The target was the TetD protein of transposon Tn10, with the sequence: MNVSIKNNSDINDLARWIDDHLEMELSVDIVAKKAGYSKWYLQRLYKYVIGIPLGRYIRDSRLTNAAEELRSTTESVTTIAFKYQFDSQQTFTRAFTRRFGISPVAYRKLAKEEVRWNG

The starting binder was an antibody Fv: VH: EVQLVQSGAEVKKPGASVKVSCKASGYDFTYYGTHWVRQAPGQGLEWIGYINLPIRLRTYRRKFQGRVTMTADTSTSTVYMELSSLRSEDTAVYYCARFLTTPDSLIGLDYWGQGTLVTVSS VL: DVQVTQSPSSLSASVGDRVTITCRSSQSLRDSDGNNLLSWYLHKPGKAPQLLIYEASNRASGVPDRFSGSGSGTDFTLTISSLQPEDFATYYCQQLLSSPRTFGQGTKVEIK

Here is the predicted structure of the unmutated complex.
């Protein structure tokens, strides 16, 4: 796949925009419209430039931000799940555990204990 | 090709420290947890702890707390385990291993380093 | 902590034998989705451990079909249907439900 300097720059800009909008609806339609590419071309270009599929990037970025909120706030697991557009706490917990190997509740407990222990 | 390459064998005196390196290649090591496991002579496998880079979590088995520190250098794709206040019973082969997950499964320790022999003797 | 105990500690067998190793956990290894978080490993002297089975019953990539895992909750079994010369090794179970991620004490399979 041949990718121009402009295509590469556009996708890197889009990734930064996605990172700033993880709490909002980010359907392929919305993201493609923002980027100015067709849905199919965007998904191929995104995977080529970023190295992972667009949908996976969005999910994994949401889970990473959720982990930071679990560590740094007292918001409920349910509130955090819905904040990042998961359909339920159960769906969020499953995705989080499969991504990171630990449940959100267990992570919050251990992350808070680690901070106290080290600090 | 996924690989974990560890630093070479070490000989230490009691009370010293050792730092074992584990260089990852063939995958993005910041995406997964890295676990450390040891085997003392004539003994079974003993889990030491892990560093979970995606979520900045370090967890150590209680018997090692206060003596073990796990760190990473993202620029060299290397995980380190440092064990201090060494005793003769810390003589073992030390392994690093990748903890693999998929959307469907918690798989476990799928790729291992070759092991690093640490010998503690007076 | 969750403890896992293997049986037997050692066994002698011949090529072609069916070998069965058990692993018992001090508490259920079933997660909230019903998955049994137990893995099996093969370990030979001078080599790194090799993952054989994950989530109690799934073979890892590249593992021969003579290896199978079964069980649920607290009781798990690794079976080698027809032992081969390369299968003489020590086998370990590991629980993945919680930290510490404890291993069984090992089962040494020796040539008769």
């Amino acid at each position: 796949m041949n990718v121009s300097i402009k295509n590469n720059s556009d996708i890197n800009d889009l990734a930064r925009w996605i990172d700033d909008h993880l709490e909002m609806e980010l359907s392929v339609d919305i993201v493609a419209k923002k980027a100015g590419y067709s849905k199919w071309y965007l998904q191929r270009l995104y995977k080529y430039v970023i190295g992972i599929p667009l949908g996976r990037y969005i999910r994994d970025s949401r889970l990473t931000n959720a982990a930071e909120e679990l560590r740094s706030t007292t918001e409920s697991v349910t509130t955090i799940a819905f904040k990042y557009q998961f359909d339920s706490q159960q769906t969020f917990t499953r995705a989080f555990t499969r991504r990171f190997g630990i449940s959100p509740v267990a992570y919050r407990k251990l992350a808070k204990e680690e901070v106290r222990w080290n600090g | 090709e996924v690989q974990l390459v560890q630093s070479g064998a070490e000989v230490k005196k009691p009370g010293a420290s050792v730092k074992v390196s584990c260089k990852a290649s063939g995958y993005d090591f910041t995406y997964y947890g890295t676990h450390w496991v040891r085997q003392a002579p004539g003994q079974g496998l003993e889990w030491i702890g892990y560093i979970n880079l995606p979520i900045r979590l370090r967890t150590y088995r209680r018997k090692f707390q206060g003596r073990v520190t796990m760190t990473a250098d993202t620029s060299t794709s290397t995980v380190y385990m440092e064990l201090s206040s060494l005793r003769s019973e810390d003589t073992a082969v030390y392994y690093c291993a990748r903890f693999l997950t998929t959307p469907d499964s918690l798989i476990g320790l799928d790729y291992w380093g070759q092991g690093t022999l640490v010998t503690v003797s007076s | 902590d969750v403890q896992v105990t293997q049986s037997p500690s050692s066994l002698s067998a011949s090529v072609g034998d069916r070998v069965t190793i058990t692993c018992r956990s001090s508490q259920s290894l079933r997660d909230s989705d019903g998955n049994n978080l137990l893995s099996w490993y093969l370990h030979k002297p001078g080599k790194a451990p090799q993952l054989l089975i994950y989530e109690a019953s799934n073979r890892a990539s590249g593992v021969p079909d003579r290896f199978s895992g079964s069980g649920s909750g607290t009781d798990f079994t690794l079976t080698i249907s027809s032992l081969q010369p390369e299968d003489f090794a020590t086998y370990y179970c590991q629980q993945l439900l919680s930290s510490p991620r404890t291993f069984g004490q090992g089962t040494k399979v020796e040539i008769k």

Binder residues are marked HC (heavy chain) or LC (light chain) and numbered sequentially along each chain; unmarked residues belong to the target. The site was mostly helical. CDR-H2 lay across a hydrophobic patch of A67, F100, Y107 and L110, bordered by E68, R71 and E114. CDR-H3 and CDR-L1 faced a basic stretch containing R94, R98 and R99, while CDR-H1 reached D60 and R99.

All structures and effects were computed, and none was measured by experiment. Each round was compared with the parent sequence, meaning the best design up to that point.

Round 1 introduced LC D33S in CDR-L1, where the aspartate had rested against R94 and formed salt bridges with R94 and R98. The variant was predicted to bind better and became the parent sequence. The serine kept the packing against R94 without the salt bridges, and nearby LC D31 gained a salt bridge with R98. The loop may have paired with this arginine more comfortably from LC position 31.

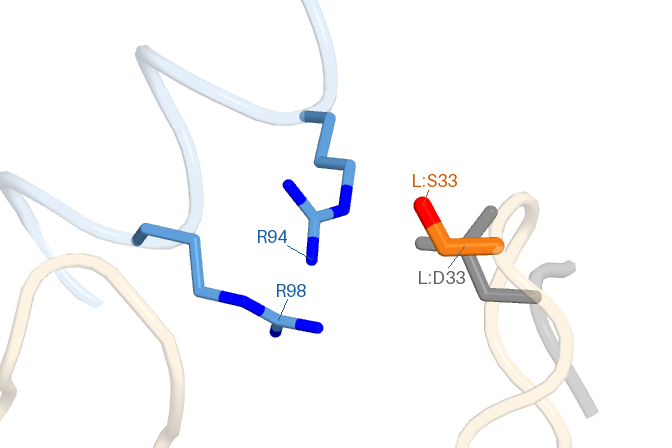
LC D33S beside R94 and R98, with the old side chain in gray, the new one in orange and target residues in blue. Each close-up shows one of several predicted models, with close polar atoms joined by dashes; the discussion ignores those that don't recur across predictions.

In round 2, HC S105L enlarged a CDR-H3 serine that had only grazed R98. Predicted binding was far worse, and the mutation was dropped. The complex could not be modelled with confidence, so no new contacts could be assigned. A bulky hydrophobic group may have disturbed the loop, but the serine's slight contact did not explain a loss this large.

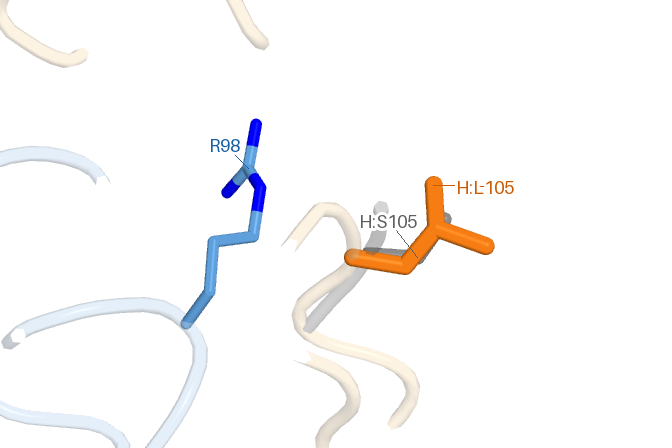
HC S105L near R98, overlaid on the parent's pose.

Round 3 tested HC T101K, also in CDR-H3. The threonine had lain against R98 and hydrogen-bonded to the backbone of R98 and R99. This variant was predicted to bind far worse and was set aside. It had no reliable placement on the target. Lysine probably could not reproduce the close backbone contacts of a short hydroxyl side chain, and it brought positive charge toward a cluster of arginines.

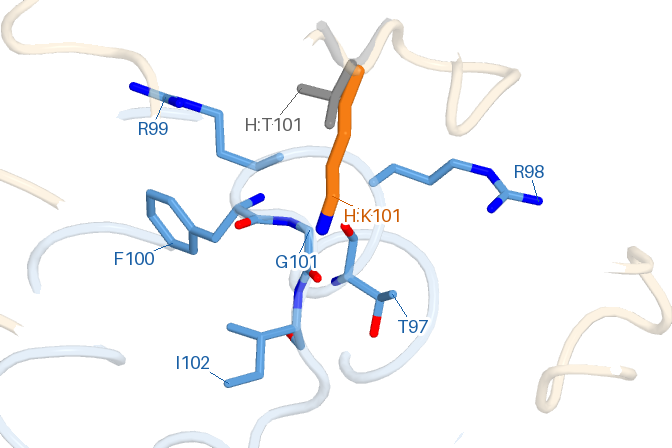
HC T101K overlaid on the parent's pose, with T97, R98, R99, F100, G101 and I102.

Round 4 combined HC T59M, at a CDR-H2 residue in marginal contact with L110, and HC T101Q, at the threonine bonded to the R98 and R99 backbone. The pair was predicted to bind far worse, leaving the parent sequence unchanged. No dependable binding geometry emerged. Glutamine is neutral and can form hydrogen bonds, but it may have been too long for this position. Its effect could not be separated from that of the methionine.

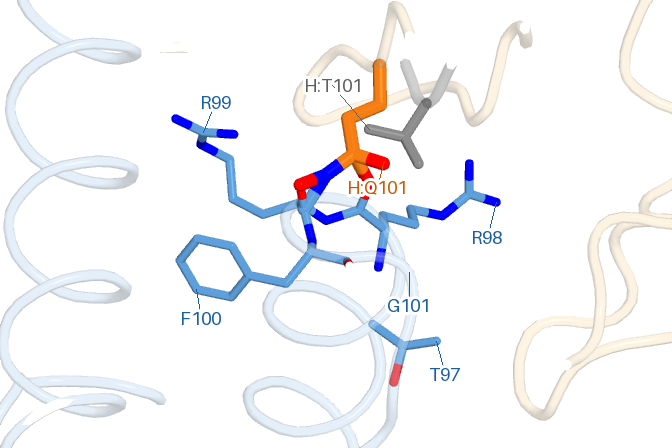
HC T101Q with T97, R98, R99, F100 and G101.

In round 5, HC T101Q replaced the same threonine, now alongside HC R56D. The CDR-H2 arginine had formed a salt bridge with E68 and, despite their like charges, had packed against R71 and made a backbone hydrogen bond to it. Binding was again predicted to be far worse, and neither mutation was kept. The arrangement of the complex was uncertain. The recurrence of HC T101Q made it a plausible cause, although placing an aspartate near E68 could also have contributed.

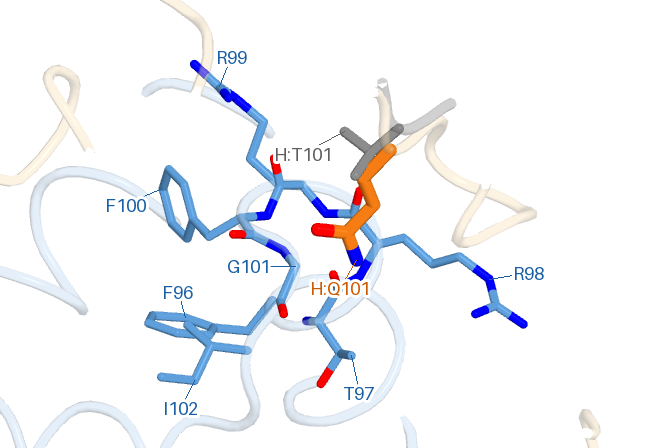
HC T101Q overlaid on the parent's pose, with F96, T97, R98, R99, F100, G101 and I102.

Round 6 made HC N52L, replacing a CDR-H2 asparagine that had hydrogen-bonded to the F100 backbone. The variant was predicted to bind about as well as the parent sequence, which was retained. The leucine packed against F100, HC Y50 took over the backbone hydrogen bond, and HC L57 gained contact with I102. Meanwhile, HC P54 lost its packing against F100, as did HC L106 against T97. These gains and losses appeared to cancel.

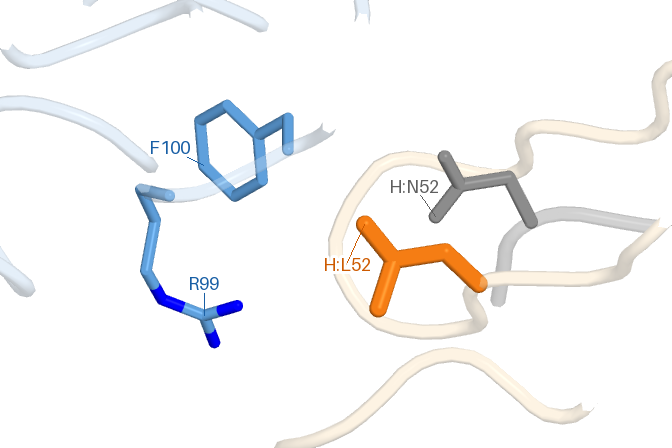
HC N52L next to R99 and F100.

Round 7 returned to CDR-L1 with LC N35D, at an asparagine that had made only faint contact with R98. This design was predicted to bind better, and the mutation was carried forward with LC D33S. The aspartate formed salt bridges with R94 and R98, and HC D104 gained a backbone hydrogen bond to R94. Because aspartate is nearly the same size as asparagine, the benefit most likely came from a negative charge placed within reach of both arginines.

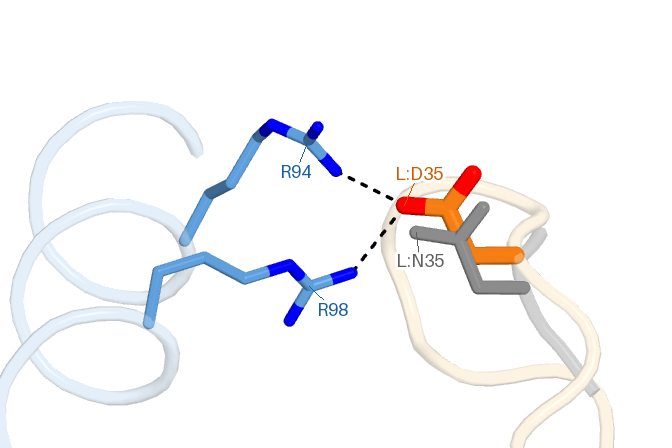
LC N35D with R94 and R98.

In round 8, HC G33Q added a side chain to a CDR-H1 glycine that had no consistent contact with the target. The variant was predicted to bind worse and was not kept. The glutamine hydrogen-bonded to the F100 backbone, but HC R56 lost its backbone hydrogen bond to R71. Accommodating the larger residue may have shifted the neighboring loop at a cost greater than the new bond repaid.

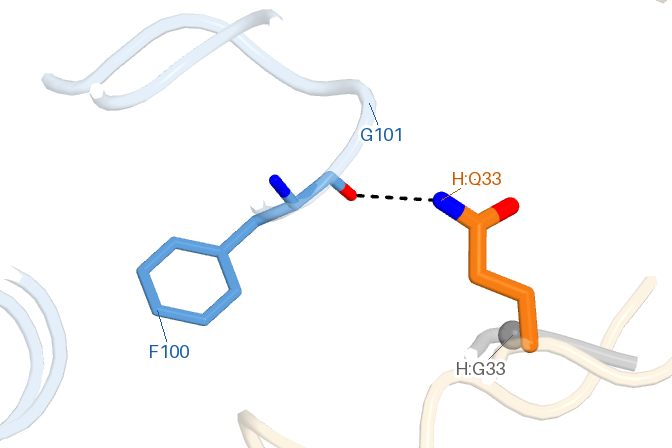
HC G33Q beside F100 and G101.

Round 9 paired HC Y31P with HC S105R. The CDR-H1 tyrosine had packed against D60 and R99, with a hydrogen bond to D60 and a backbone hydrogen bond to R99; the serine had just brushed R98. Predicted binding was worse, so both mutations were discarded. The proline retained only the backbone bond to R99, and the arginine still scarcely reached R98. Lost tyrosine contacts, a stiffer loop or added positive charge near R98 could each have been responsible.

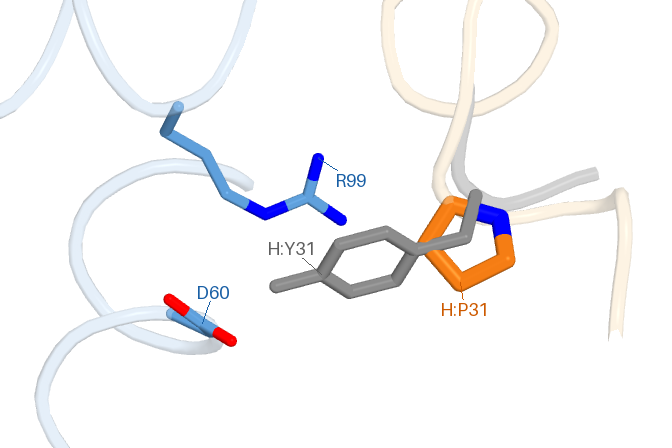
HC Y31P with D60 and R99.

Round 10 tested LC D35H, exchanging the aspartate that bridged R94 and R98. The result was predicted to bind far worse, and the aspartate stayed. No trustworthy model of the complex was obtained. Histidine is bulkier and mostly uncharged, so it presumably gave up the salt bridges and may also have crowded the site. Together with round 7, this pointed to a preference for a small acidic residue here.

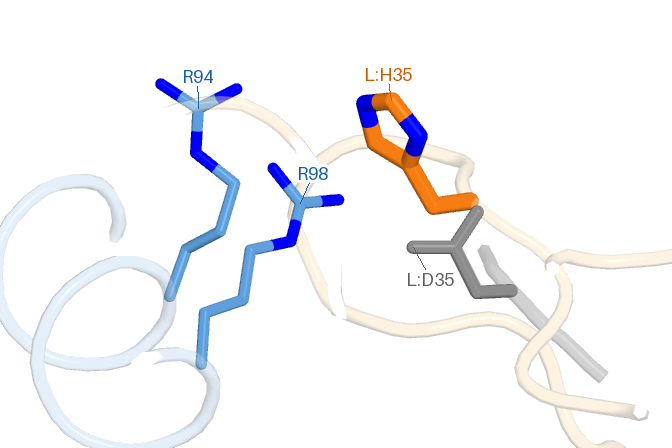
LC D35H near R94 and R98.

In round 11, HC N52V again replaced the asparagine bonded to the F100 backbone. Predicted binding was essentially unchanged, and the parent sequence stood. The valine made little contact with F100, and packing was lost between HC L57 and L110 and between LC S33 and R94. The contacts did not explain why these losses cost so little, but both substitutions at HC position 52 suggested that the asparagine's hydrogen bond was dispensable.

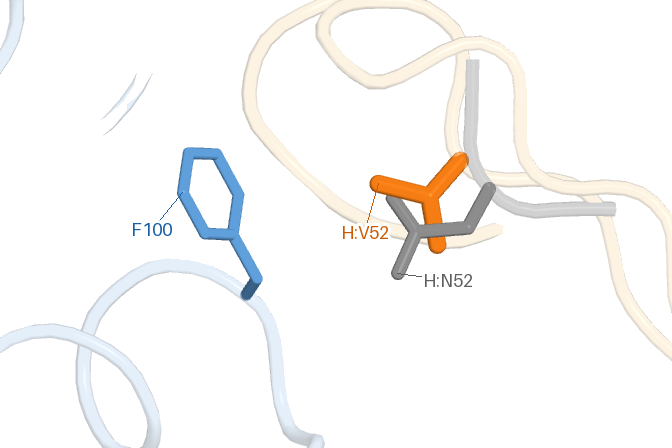
HC N52V beside F100.

Round 12 introduced HC Y31D at the tyrosine that contacted D60 and R99. The variant was predicted to bind about the same and was not adopted. The aspartate lost the packing and the hydrogen bond to D60, but it kept the backbone bond to R99 and added a salt bridge with that residue. The charge pair probably compensated for the missing ring, which the proline in round 9 could not have done in this way.

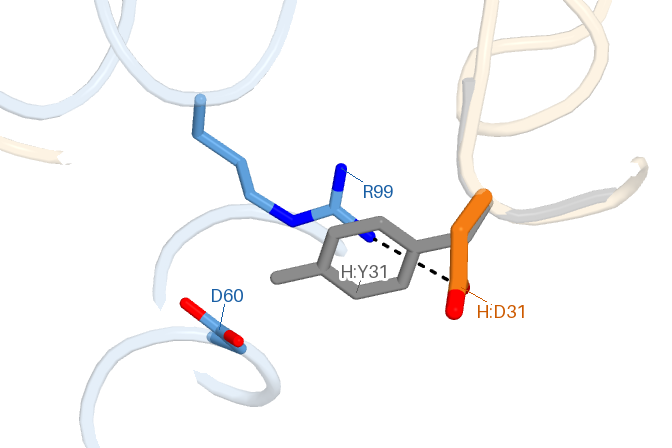
HC Y31D with D60 and R99.

Round 13 reversed a charge through HC R56E, at the arginine that paired with E68 and lay against R71. There was no appreciable change in predicted binding, and the arginine was retained. The glutamate made only glancing contact with R71 and E114. Relief of the repulsion from R71 may have offset the lost interactions. Tolerance of an acid here also cast more suspicion on HC T101Q in round 5, though aspartate itself was never tested alone.

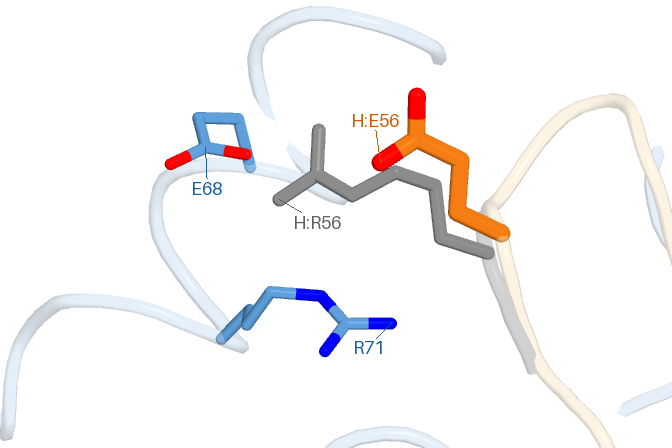
HC R56E near E68 and R71.

In round 14, HC I55F altered a CDR-H2 isoleucine that had nestled among A67, F100 and Y107 and made backbone hydrogen bonds to R71 and Y107. The variant was predicted to bind far worse and was rejected. Its position on the target could not be established. Since both side chains are hydrophobic, shape was the likely problem, with the rigid aromatic ring too large for the space the isoleucine filled.

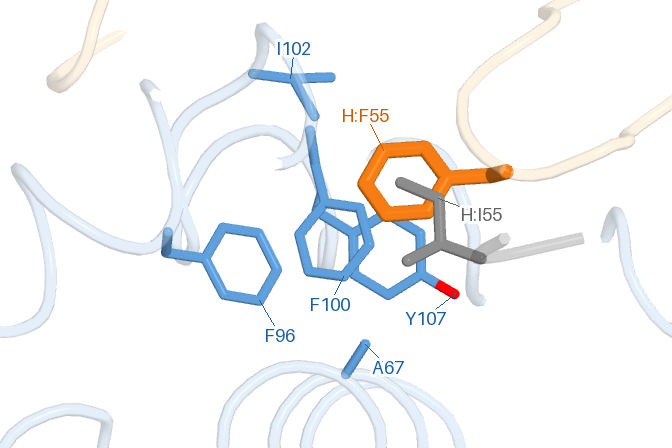
HC I55F among A67, F96, F100, I102 and Y107.

Round 15 combined HC P54I and LC R101F. The CDR-H2 proline had packed against F100, and the CDR-L3 arginine had hydrogen-bonded to the backbone of target G101. This design was predicted to bind far better and became the parent sequence. The isoleucine packed against T64, whereas the phenylalanine only skimmed G101. HC Y50 replaced HC N52 as the partner of the F100 backbone, and HC L57 gained contact with I102.

A similar rearrangement had brought no net benefit in round 6. The gain may therefore have come from the new packing at T64, from freeing the loop of a proline, or from removing a positive charge near a basic surface. Neither mutation was tested alone, so the credit belonged to the pair.

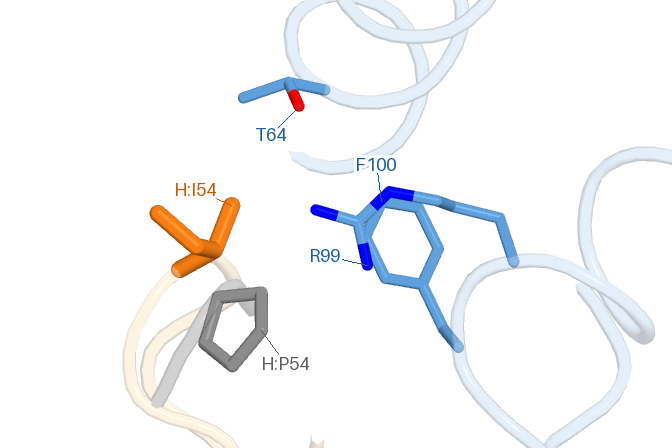
HC P54I with T64, R99 and F100.

Round 16 tested HC T101P with LC L37D. In this parent sequence, the threonine lay against R98 and hydrogen-bonded to its backbone, while the CDR-L1 leucine touched R98 only lightly. The double mutant was predicted to bind far worse and was dropped. The proline packed against R98 and R99 without the hydrogen bond, and the aspartate found no stable partner on the target. Loss of the threonine hydroxyl would fit the earlier rounds, but an unpaired charge in place of leucine could also have been costly.

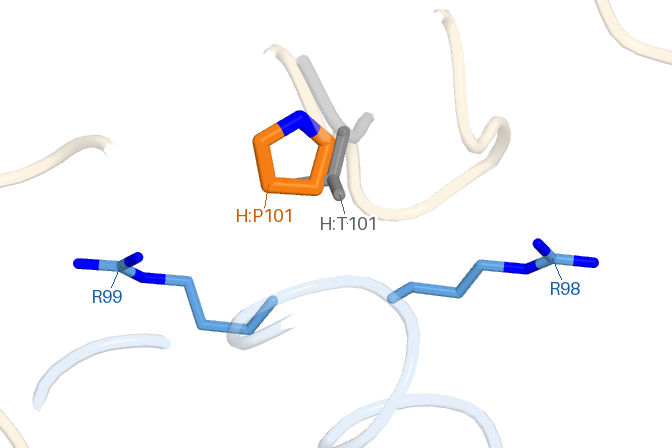
HC T101P beside R98 and R99.

The best design came from round 15 and carried HC P54I, LC D33S, LC N35D and LC R101F. It was predicted to bind far better than the starting Fv, with a confidently modelled interface. Its sequence was: VH: EVQLVQSGAEVKKPGASVKVSCKASGYDFTYYGTHWVRQAPGQGLEWIGYINLIIRLRTYRRKFQGRVTMTADTSTSTVYMELSSLRSEDTAVYYCARFLTTPDSLIGLDYWGQGTLVTVSS VL: DVQVTQSPSSLSASVGDRVTITCRSSQSLRDSSGDNLLSWYLHKPGKAPQLLIYEASNRASGVPDRFSGSGSGTDFTLTISSLQPEDFATYYCQQLLSSPFTFGQGTKVEIK

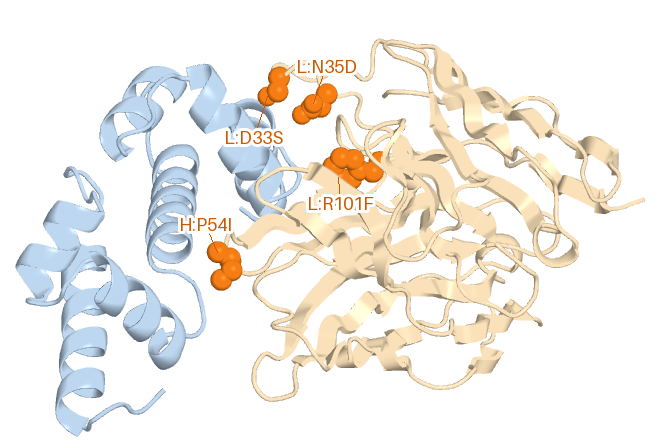
The whole final complex, with the target in pale blue, the binder in pale orange and the side chains that differ from the start as orange spheres.

Overall, the predictions favored well-placed acidic side chains opposite R94 and R98. LC D35 paired with both arginines, supported by LC D31 and LC E55 at R98. Placement appeared to matter more than total charge, since serine was preferred to aspartate at LC position 33 and an aspartate at LC position 37 formed no salt bridge. Beside these residues, the short, hydrogen-bonding HC T101 was best preserved. Every variant that replaced it was predicted to bind far worse, although only lysine was tested alone.

On the hydrophobic patch, the predictions favored branched aliphatic residues in CDR-H2: HC I55 against A67, F100 and Y107, and HC L57 against I102, Y107 and L110. HC I54 extended this packing to T64 and was favored jointly with LC F101, while HC Y50 held the F100 backbone and HC R58 paired with E114. There was latitude for aspartate at HC position 31, leucine or valine at HC position 52, and glutamate at HC position 56. The predictions argued against an aromatic ring at HC position 55, glutamine in place of HC G33, leucine in place of HC S105, histidine in place of LC D35 and, less certainly, added positive charge near R98.